Editing a minibinder against a Kitasatospora Uma2 family endonuclease

The starting design was a 70-residue minibinder that set a short strand and two helices against a Uma2 family endonuclease from Kitasatospora. All structures and all changes in binding described here were computed, not measured.

Target sequence: MEGHGRPGGFRAEIIGEAVELSPTEGVRHFTVNRRLYGSLLDHLGGTGHGPASAGNVIHGLKVLVPDVFVAPDDLTEFWDPDGFGVLACGVALVAETVSPSSESRKRDLVRKHRAYATAGIPVYVIIDDFDDGGSVAVLSGPDHARGSYASSVRTPYGEEAIVPEGPAKGFVIGPGITGGPR

Starting design: MRRLRSARIPLAPIPKPTRKAIQRLVVRLQAEFNEHFSENGRSEEELVRALEEFIARFRAEEPAILEAAR

Folding the sequences together gives this model.
Amino acid sequence: MEGHGRPGGFRAEIIGEAVELSPTEGVRHFTVNRRLYGSLLDHLGGTGHGPASAGNVIHGLKVLVPDVFVAPDDLTEFWDPDGFGVLACGVALVAETVSPSSESRKRDLVRKHRAYATAGIPVYVIIDDFDDGGSVAVLSGPDHARGSYASSVRTPYGEEAIVPEGPAKGFVIGPGITGGPR
Amino acid sequence: MRRLRSARIPLAPIPKPTRKAIQRLVVRLQAEFNEHFSENGRSEEELVRALEEFIARFRAEEPAILEAAR
Repeated sequence: MEGHGRPGGFRAEIIGEAVELSPTEGVRHFTVNRRLYGSLLDHLGGTGHGPASAGNVIHGLKVLVPDVFVAPDDLTEFWDPDGFGVLACGVALVAETVSPSSESRKRDLVRKHRAYATAGIPVYVIIDDFDDGGSVAVLSGPDHARGSYASSVRTPYGEEAIVPEGPAKGFVIGPGITGGPR
Repeated sequence: MRRLRSARIPLAPIPKPTRKAIQRLVVRLQAEFNEHFSENGRSEEELVRALEEFIARFRAEEPAILEAAR
């Protein structure tokens, strides 16, 4: 048996009214998400919540796969009855690191923005290398009916973005995660 | 040769029970993508094509499903 099998090369989601398949991202995307995960793990120690990746977030007939999300350590009451993943109502924060293509940007900035807000996920963090030299947007106050967030705070790379509420309140996303301006 | 890229497959006319079946399939396929390609050497492109064809068959059978439900 070969120990060099290619990793899963696609992400399969149901976002809004469509199945979406998206390719595996590059080393920059992987590196940012690894730093984000580790920093969240440190921040959340002892709180009863922790970061997760590569897991499904289930809302109705949807299947969302955030790059990183925050959920309770004990998922017993938040597990989908069909075993598909974590119910969205148990998710405190989701994060996406944006990929370079225009379609990937629409997925993260438009379609997932609407999907996460509709699902009532309290905090959506967008790490975007392609927004004017790089930025972190922290969205909060989901409006399920409108499919939007009431607050959006954009912080340029090189500065510190702060999670405003929830179990991850006070978590800092700074150059240790994103690097400096691009 | 076609490079791997994003694909978006609309579901709008498909009724809820069939969407539940598609949800189950997407979750299973996501698990396979997370592990690695099958030992049969299938490419990511082949898996994407297979999923697209699978959903297209559901859409092609929609009128027959509605007729049978009457």

Binder residues Ala7, Ile9 and Leu11 formed backbone hydrogen bonds with the target's Leu21, Val19 and Glu17, respectively, and binder Arg8 made a salt bridge to target Glu20. The first helix lay across the target's Ala12, Ile14, Leu61, Val63 and Phe84, while the second touched its Val19 and Leu21. This design was the first baseline, the best so far against which each step was compared.

Step 1 put glutamate in place of Leu11, and the result was a large predicted loss. In the loop following the binder's strand, leucine had rested against the target's Glu17, Ala18 and Val19. The variant had no reliable pose, but a negative charge would plausibly be unwelcome beside an acidic residue and two nonpolar ones.

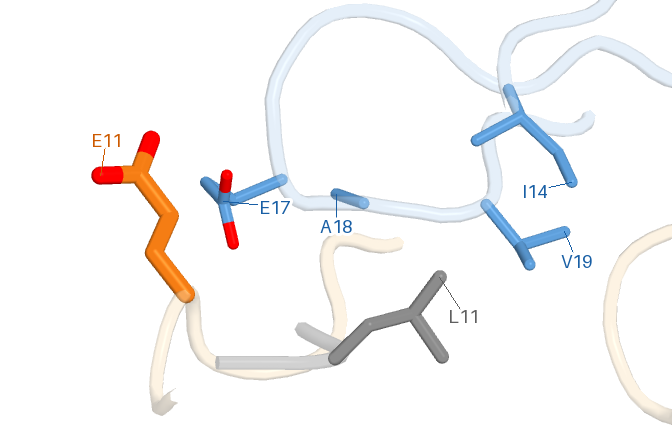
Glutamate (orange) in place of Leu11 (gray) near target Ile14, Glu17, Ala18 and Val19 (blue), with the variant laid onto the earlier pose. Only one of the repeated predictions is pictured each time, with dashes for its possible hydrogen bonds; only those that persist from model to model count as bonds in the text.

Step 2 combined phenylalanine in place of Leu4 with alanine in place of Val26, and was predicted to bind much worse. Leu4, in a loop, had touched target Phe10, while Val26, on the first helix, had covered the target's Ala12, Glu13, Ile14 and Val19. The variant could not be placed with confidence. Either added bulk at position 4 or lost nonpolar surface at position 26 could have been responsible.

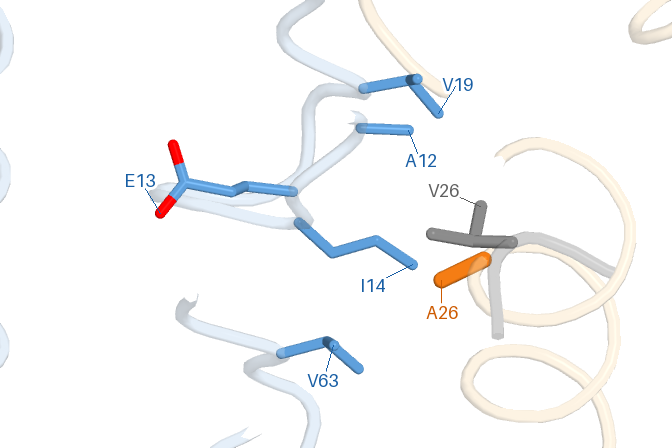
Alanine in place of Val26, with target Ala12, Glu13, Ile14, Val19 and Val63.

Step 3 tried histidine in place of Leu11 and gave a large predicted loss, with no dependable pose. Histidine is mostly uncharged, so charge alone was unlikely to explain both results at this position. A reading that fitted both was that the surface around target Ala18 and Val19 preferred leucine's flexible hydrocarbon to a polar group.

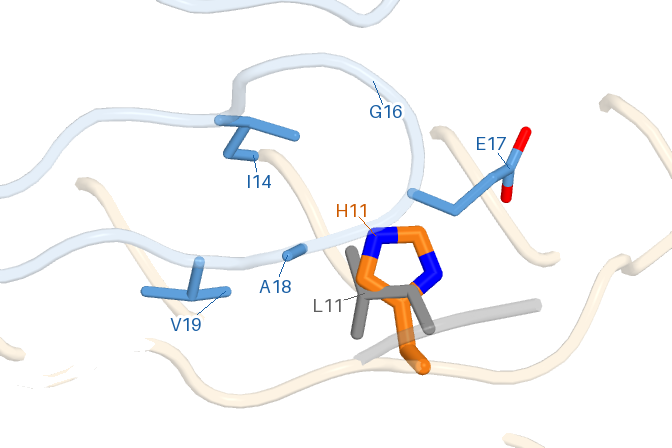
Histidine in place of Leu11, with target Ile14, Gly16, Glu17, Ala18 and Val19.

In step 4, phenylalanine in place of Ala12 and alanine in place of Ile22 together brought a large predicted loss. The binder's Ala12, in the loop, had only grazed target Glu17, and Ile22, on the first helix, had only brushed target Ile14 and Val19. Such light contacts did not explain the result, and the variant's pose was too uncertain to help.

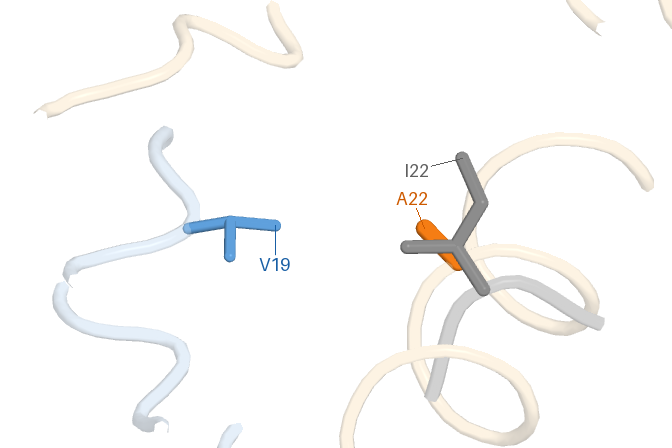
Alanine in place of Ile22, with target Val19.

Step 5 put arginine in place of Val48, on the second helix, for a predicted gain. Valine had touched target Leu21, whereas arginine found no lasting partner, and the binder shifted its pose. Binder Leu4 moved from target Phe10 to Pro23, Gln23 added a hydrogen bond to the backbone of target Leu61, and Gln30 settled against target Ala12. Arginine tolerates solvent well, and its benefit probably came indirectly, through this reseating. The variant became the baseline.

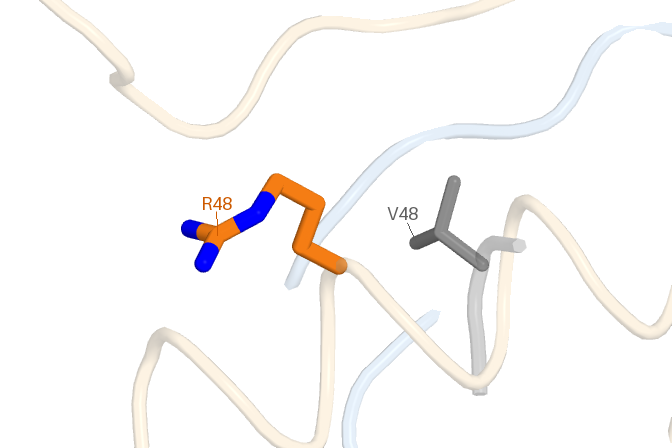
Arginine in place of Val48, with the old binder laid onto the new pose and no target residue near enough to draw.

With valine in place of Ile22, step 6 was predicted to bind far worse. Isoleucine had no consistent target contact in this baseline, and valine only skimmed the target's Ile14 and Val19. The contacts did not account for so large an effect from removing a single carbon.

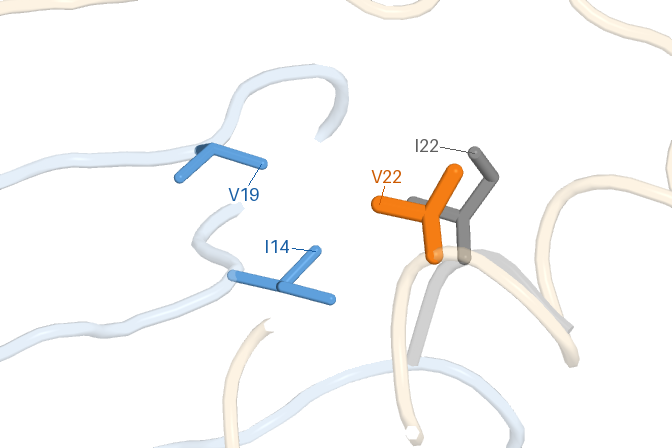
Valine in place of Ile22, with target Ile14 and Val19.

Step 7, lysine in place of Ile22, produced a large predicted loss and no trustworthy pose. Both a smaller nonpolar residue and a charged one had now fared badly where isoleucine had little to do with the target. One possibility was that Ile22 supported the binder's own fold, holding its first helix and loop in register.

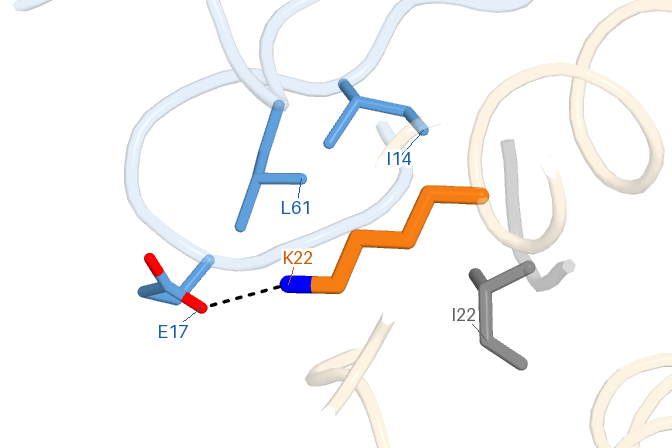
Lysine in place of Ile22, with target Ile14, Glu17 and Leu61.

Step 8 paired serine in place of Ala7 with tyrosine in place of Leu29, and a large predicted loss followed. Serine kept the strand's backbone hydrogen bond to target Leu21 but not alanine's packing against it. Position 29, on the first helix, had no persistent target contact with either side chain. Elsewhere, binder Ile9 stopped packing against target Val19, and binder Arg24 lost its salt bridge to target Asp82. This step alone could not separate the edits.

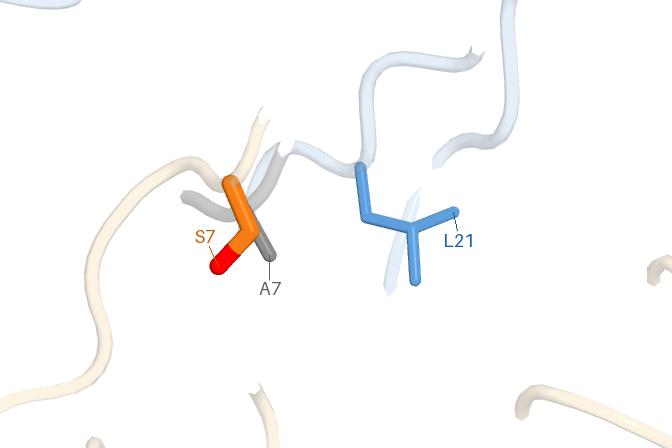
Serine in place of Ala7, with target Leu21.

Step 9 placed leucine in place of Val27 and left predicted binding essentially unchanged. From the first helix, the longer side chain kept valine's contacts with target Val63 and Phe84 and also reached Ile58. However, binder Gln23 and Arg24 drew away from Phe84, which may have offset the extra reach. The baseline stayed as it was.

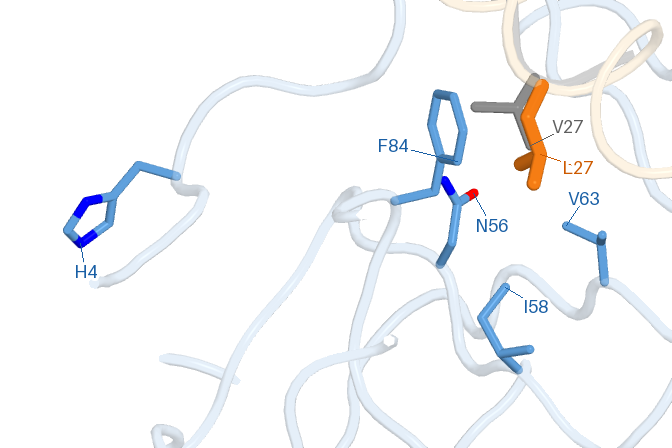
Leucine in place of Val27, with target His4, Asn56, Ile58, Val63 and Phe84.

Step 10 joined serine in place of Ala12 to leucine in place of Val27, and was predicted to bind better. Neither alanine nor serine at binder position 12 held a regular target contact, and Leu27 kept target Phe84 but let go of Val63. Binder Ile22 now met target Leu61, while binder Lys20 lost its salt bridge to target Asp82. Since Leu27 alone had been neutral, serine appeared to matter, by itself or together with leucine, perhaps by altering the loop's shape. Both edits joined Arg48 in the baseline.

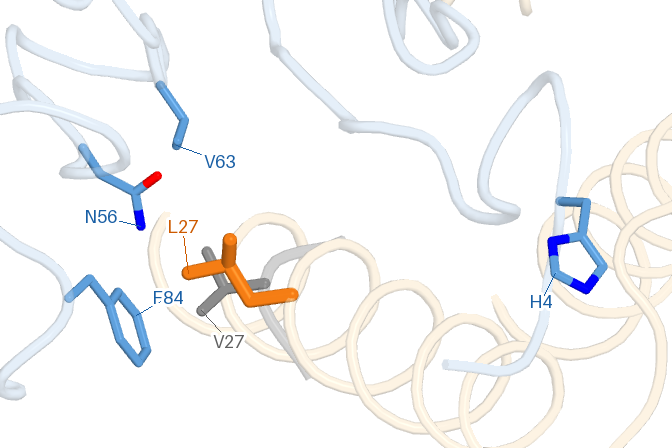
Leucine in place of Val27, with target His4, Asn56, Val63 and Phe84.

Threonine in place of Ile9, in step 11, led to a large predicted loss. Isoleucine had both packed against target Val19 and hydrogen-bonded to its backbone. Threonine kept neither interaction, and binder Ala7 also lost its packing on target Leu21. Threonine generally suits strands, so its smaller, more polar side chain was the likelier problem: backbone pairing here seemed to need nonpolar support.

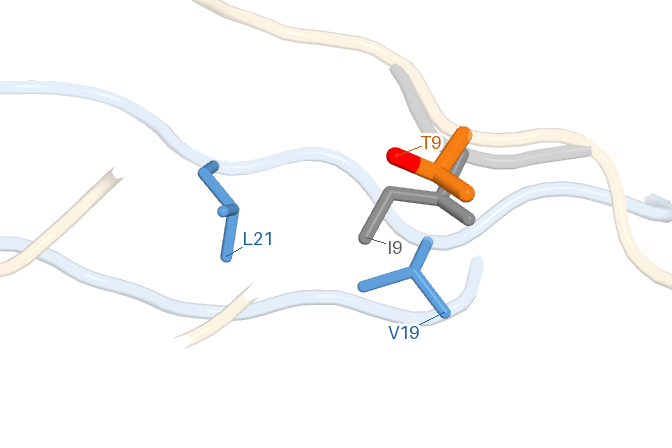
Threonine in place of Ile9, with target Val19 and Leu21.

Step 12 tested serine in place of Ala7 on its own, and it was predicted to bind much worse. Serine retained both the backbone bond and the packing with target Leu21. Farther away, binder Ile14 left target Leu61, and binder Lys20 stopped packing against target Asp82 and Phe84. A hydroxyl beside Leu21 may have been costly to bury, here and in step 8, though the local contacts showed no clear cause.

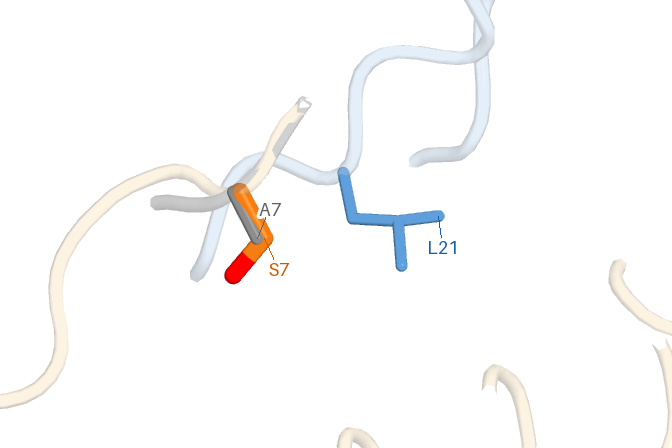
Serine in place of Ala7, with target Leu21.

Step 13 introduced asparagine in place of Gln30, on the first helix, at a large predicted loss. Glutamine had lain against target Arg11 and Ala12 and hydrogen-bonded to the latter's backbone. Asparagine kept that bond and added one to target Asn56, but gave up the packing. The pose shifted, and binder Lys20 lost its salt bridge to target Asp80. The shorter side chain may have satisfied its amide only by displacing the helix.

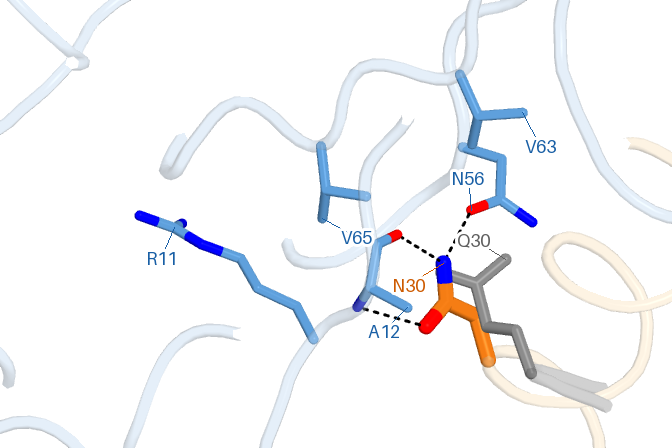
Asparagine in place of Gln30, with target Arg11, Ala12, Asn56, Val63 and Val65 and the old binder laid onto the new pose.

In step 14, alanine in place of Pro13 accompanied asparagine in place of Gln30, and the predicted loss was large. Loop position 13 held no stable target contact before or after. Asn30 hydrogen-bonded to target Ala12 and Asn56 and packed against Ala12, but not Arg11. The pose moved again, and binder Ile9 and Leu11 both lost their packing on target Val19. Since asparagine alone had done comparable harm, the effect of replacing proline remained unknown.

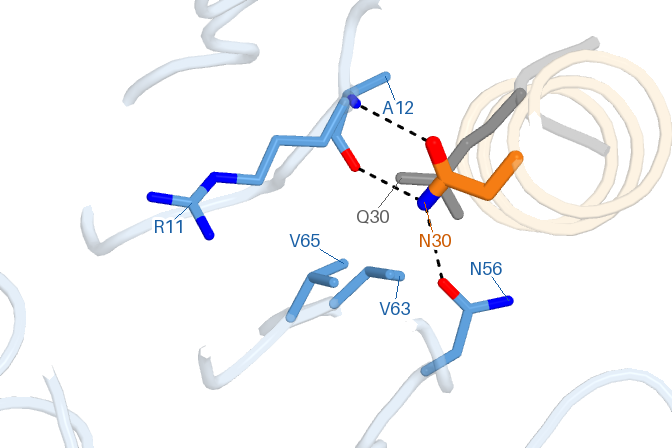
Asparagine in place of Gln30, with the old binder laid onto the new pose beside target Arg11, Ala12, Asn56, Val63 and Val65.

Step 15 used leucine in place of Ala7 and phenylalanine in place of Leu11, and was predicted to bind far worse. Leu7 kept the backbone bond to target Leu21 but lost the packing. Phe11 preserved its predecessor's contacts and added target Ile14, yet binder Ile9 no longer packed against target Val19. The added bulk may have strained the strand pairing, though neither edit could be singled out.

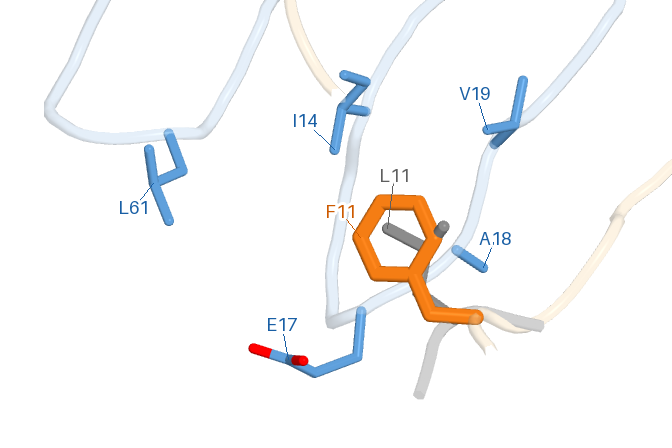
Phenylalanine in place of Leu11, with target Ile14, Glu17, Ala18, Val19 and Leu61.

The best design was that of step 10, carrying Ser12, Leu27 and Arg48. Its interface was modelled with confidence, and it showed a large predicted gain over the start.

Final design: MRRLRSARIPLSPIPKPTRKAIQRLVLRLQAEFNEHFSENGRSEEELRRALEEFIARFRAEEPAILEAAR

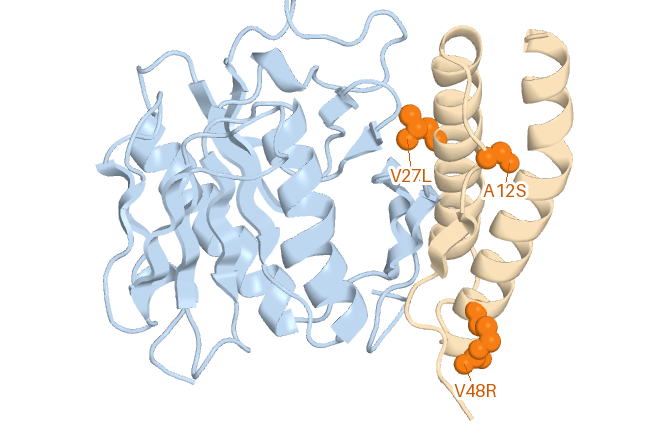
The final complex, with the target pale blue, the binder pale orange and side chains that differ from the start as orange spheres.

For this target, the predictions favor a binder that pairs its backbone with the target's Glu17, Val19 and Leu21, using a small alanine at position 7 and aliphatic side chains at Ile9 and Leu11. Polar replacements at all three positions gave large predicted losses, as did enlarging positions 7 and 11 together. On the first helix, they favor isoleucine at 22 and the reach of glutamine at 30, where it meets target Arg11 and Ala12. Shortening either is best avoided, as is lysine at 22.

In the final model, binder Gln23 bonded to the backbone of target Gly60 and Leu61, Val26 covered target Ile14 and Val19, and Leu27 rested on target Phe84. The binder's Phe33, Phe37, Leu47, Leu51 and Phe54 gathered around target Phe10, and its Arg8, Lys20 and Arg24 paired with target Glu20, Asp80 and Asp82, respectively, although none of these was tested alone. The predictions also favor arginine at 48 and serine at 12 alongside Leu27. Neither had a firm target contact, which suggests that how the binder is seated matters as well as what each side chain touches.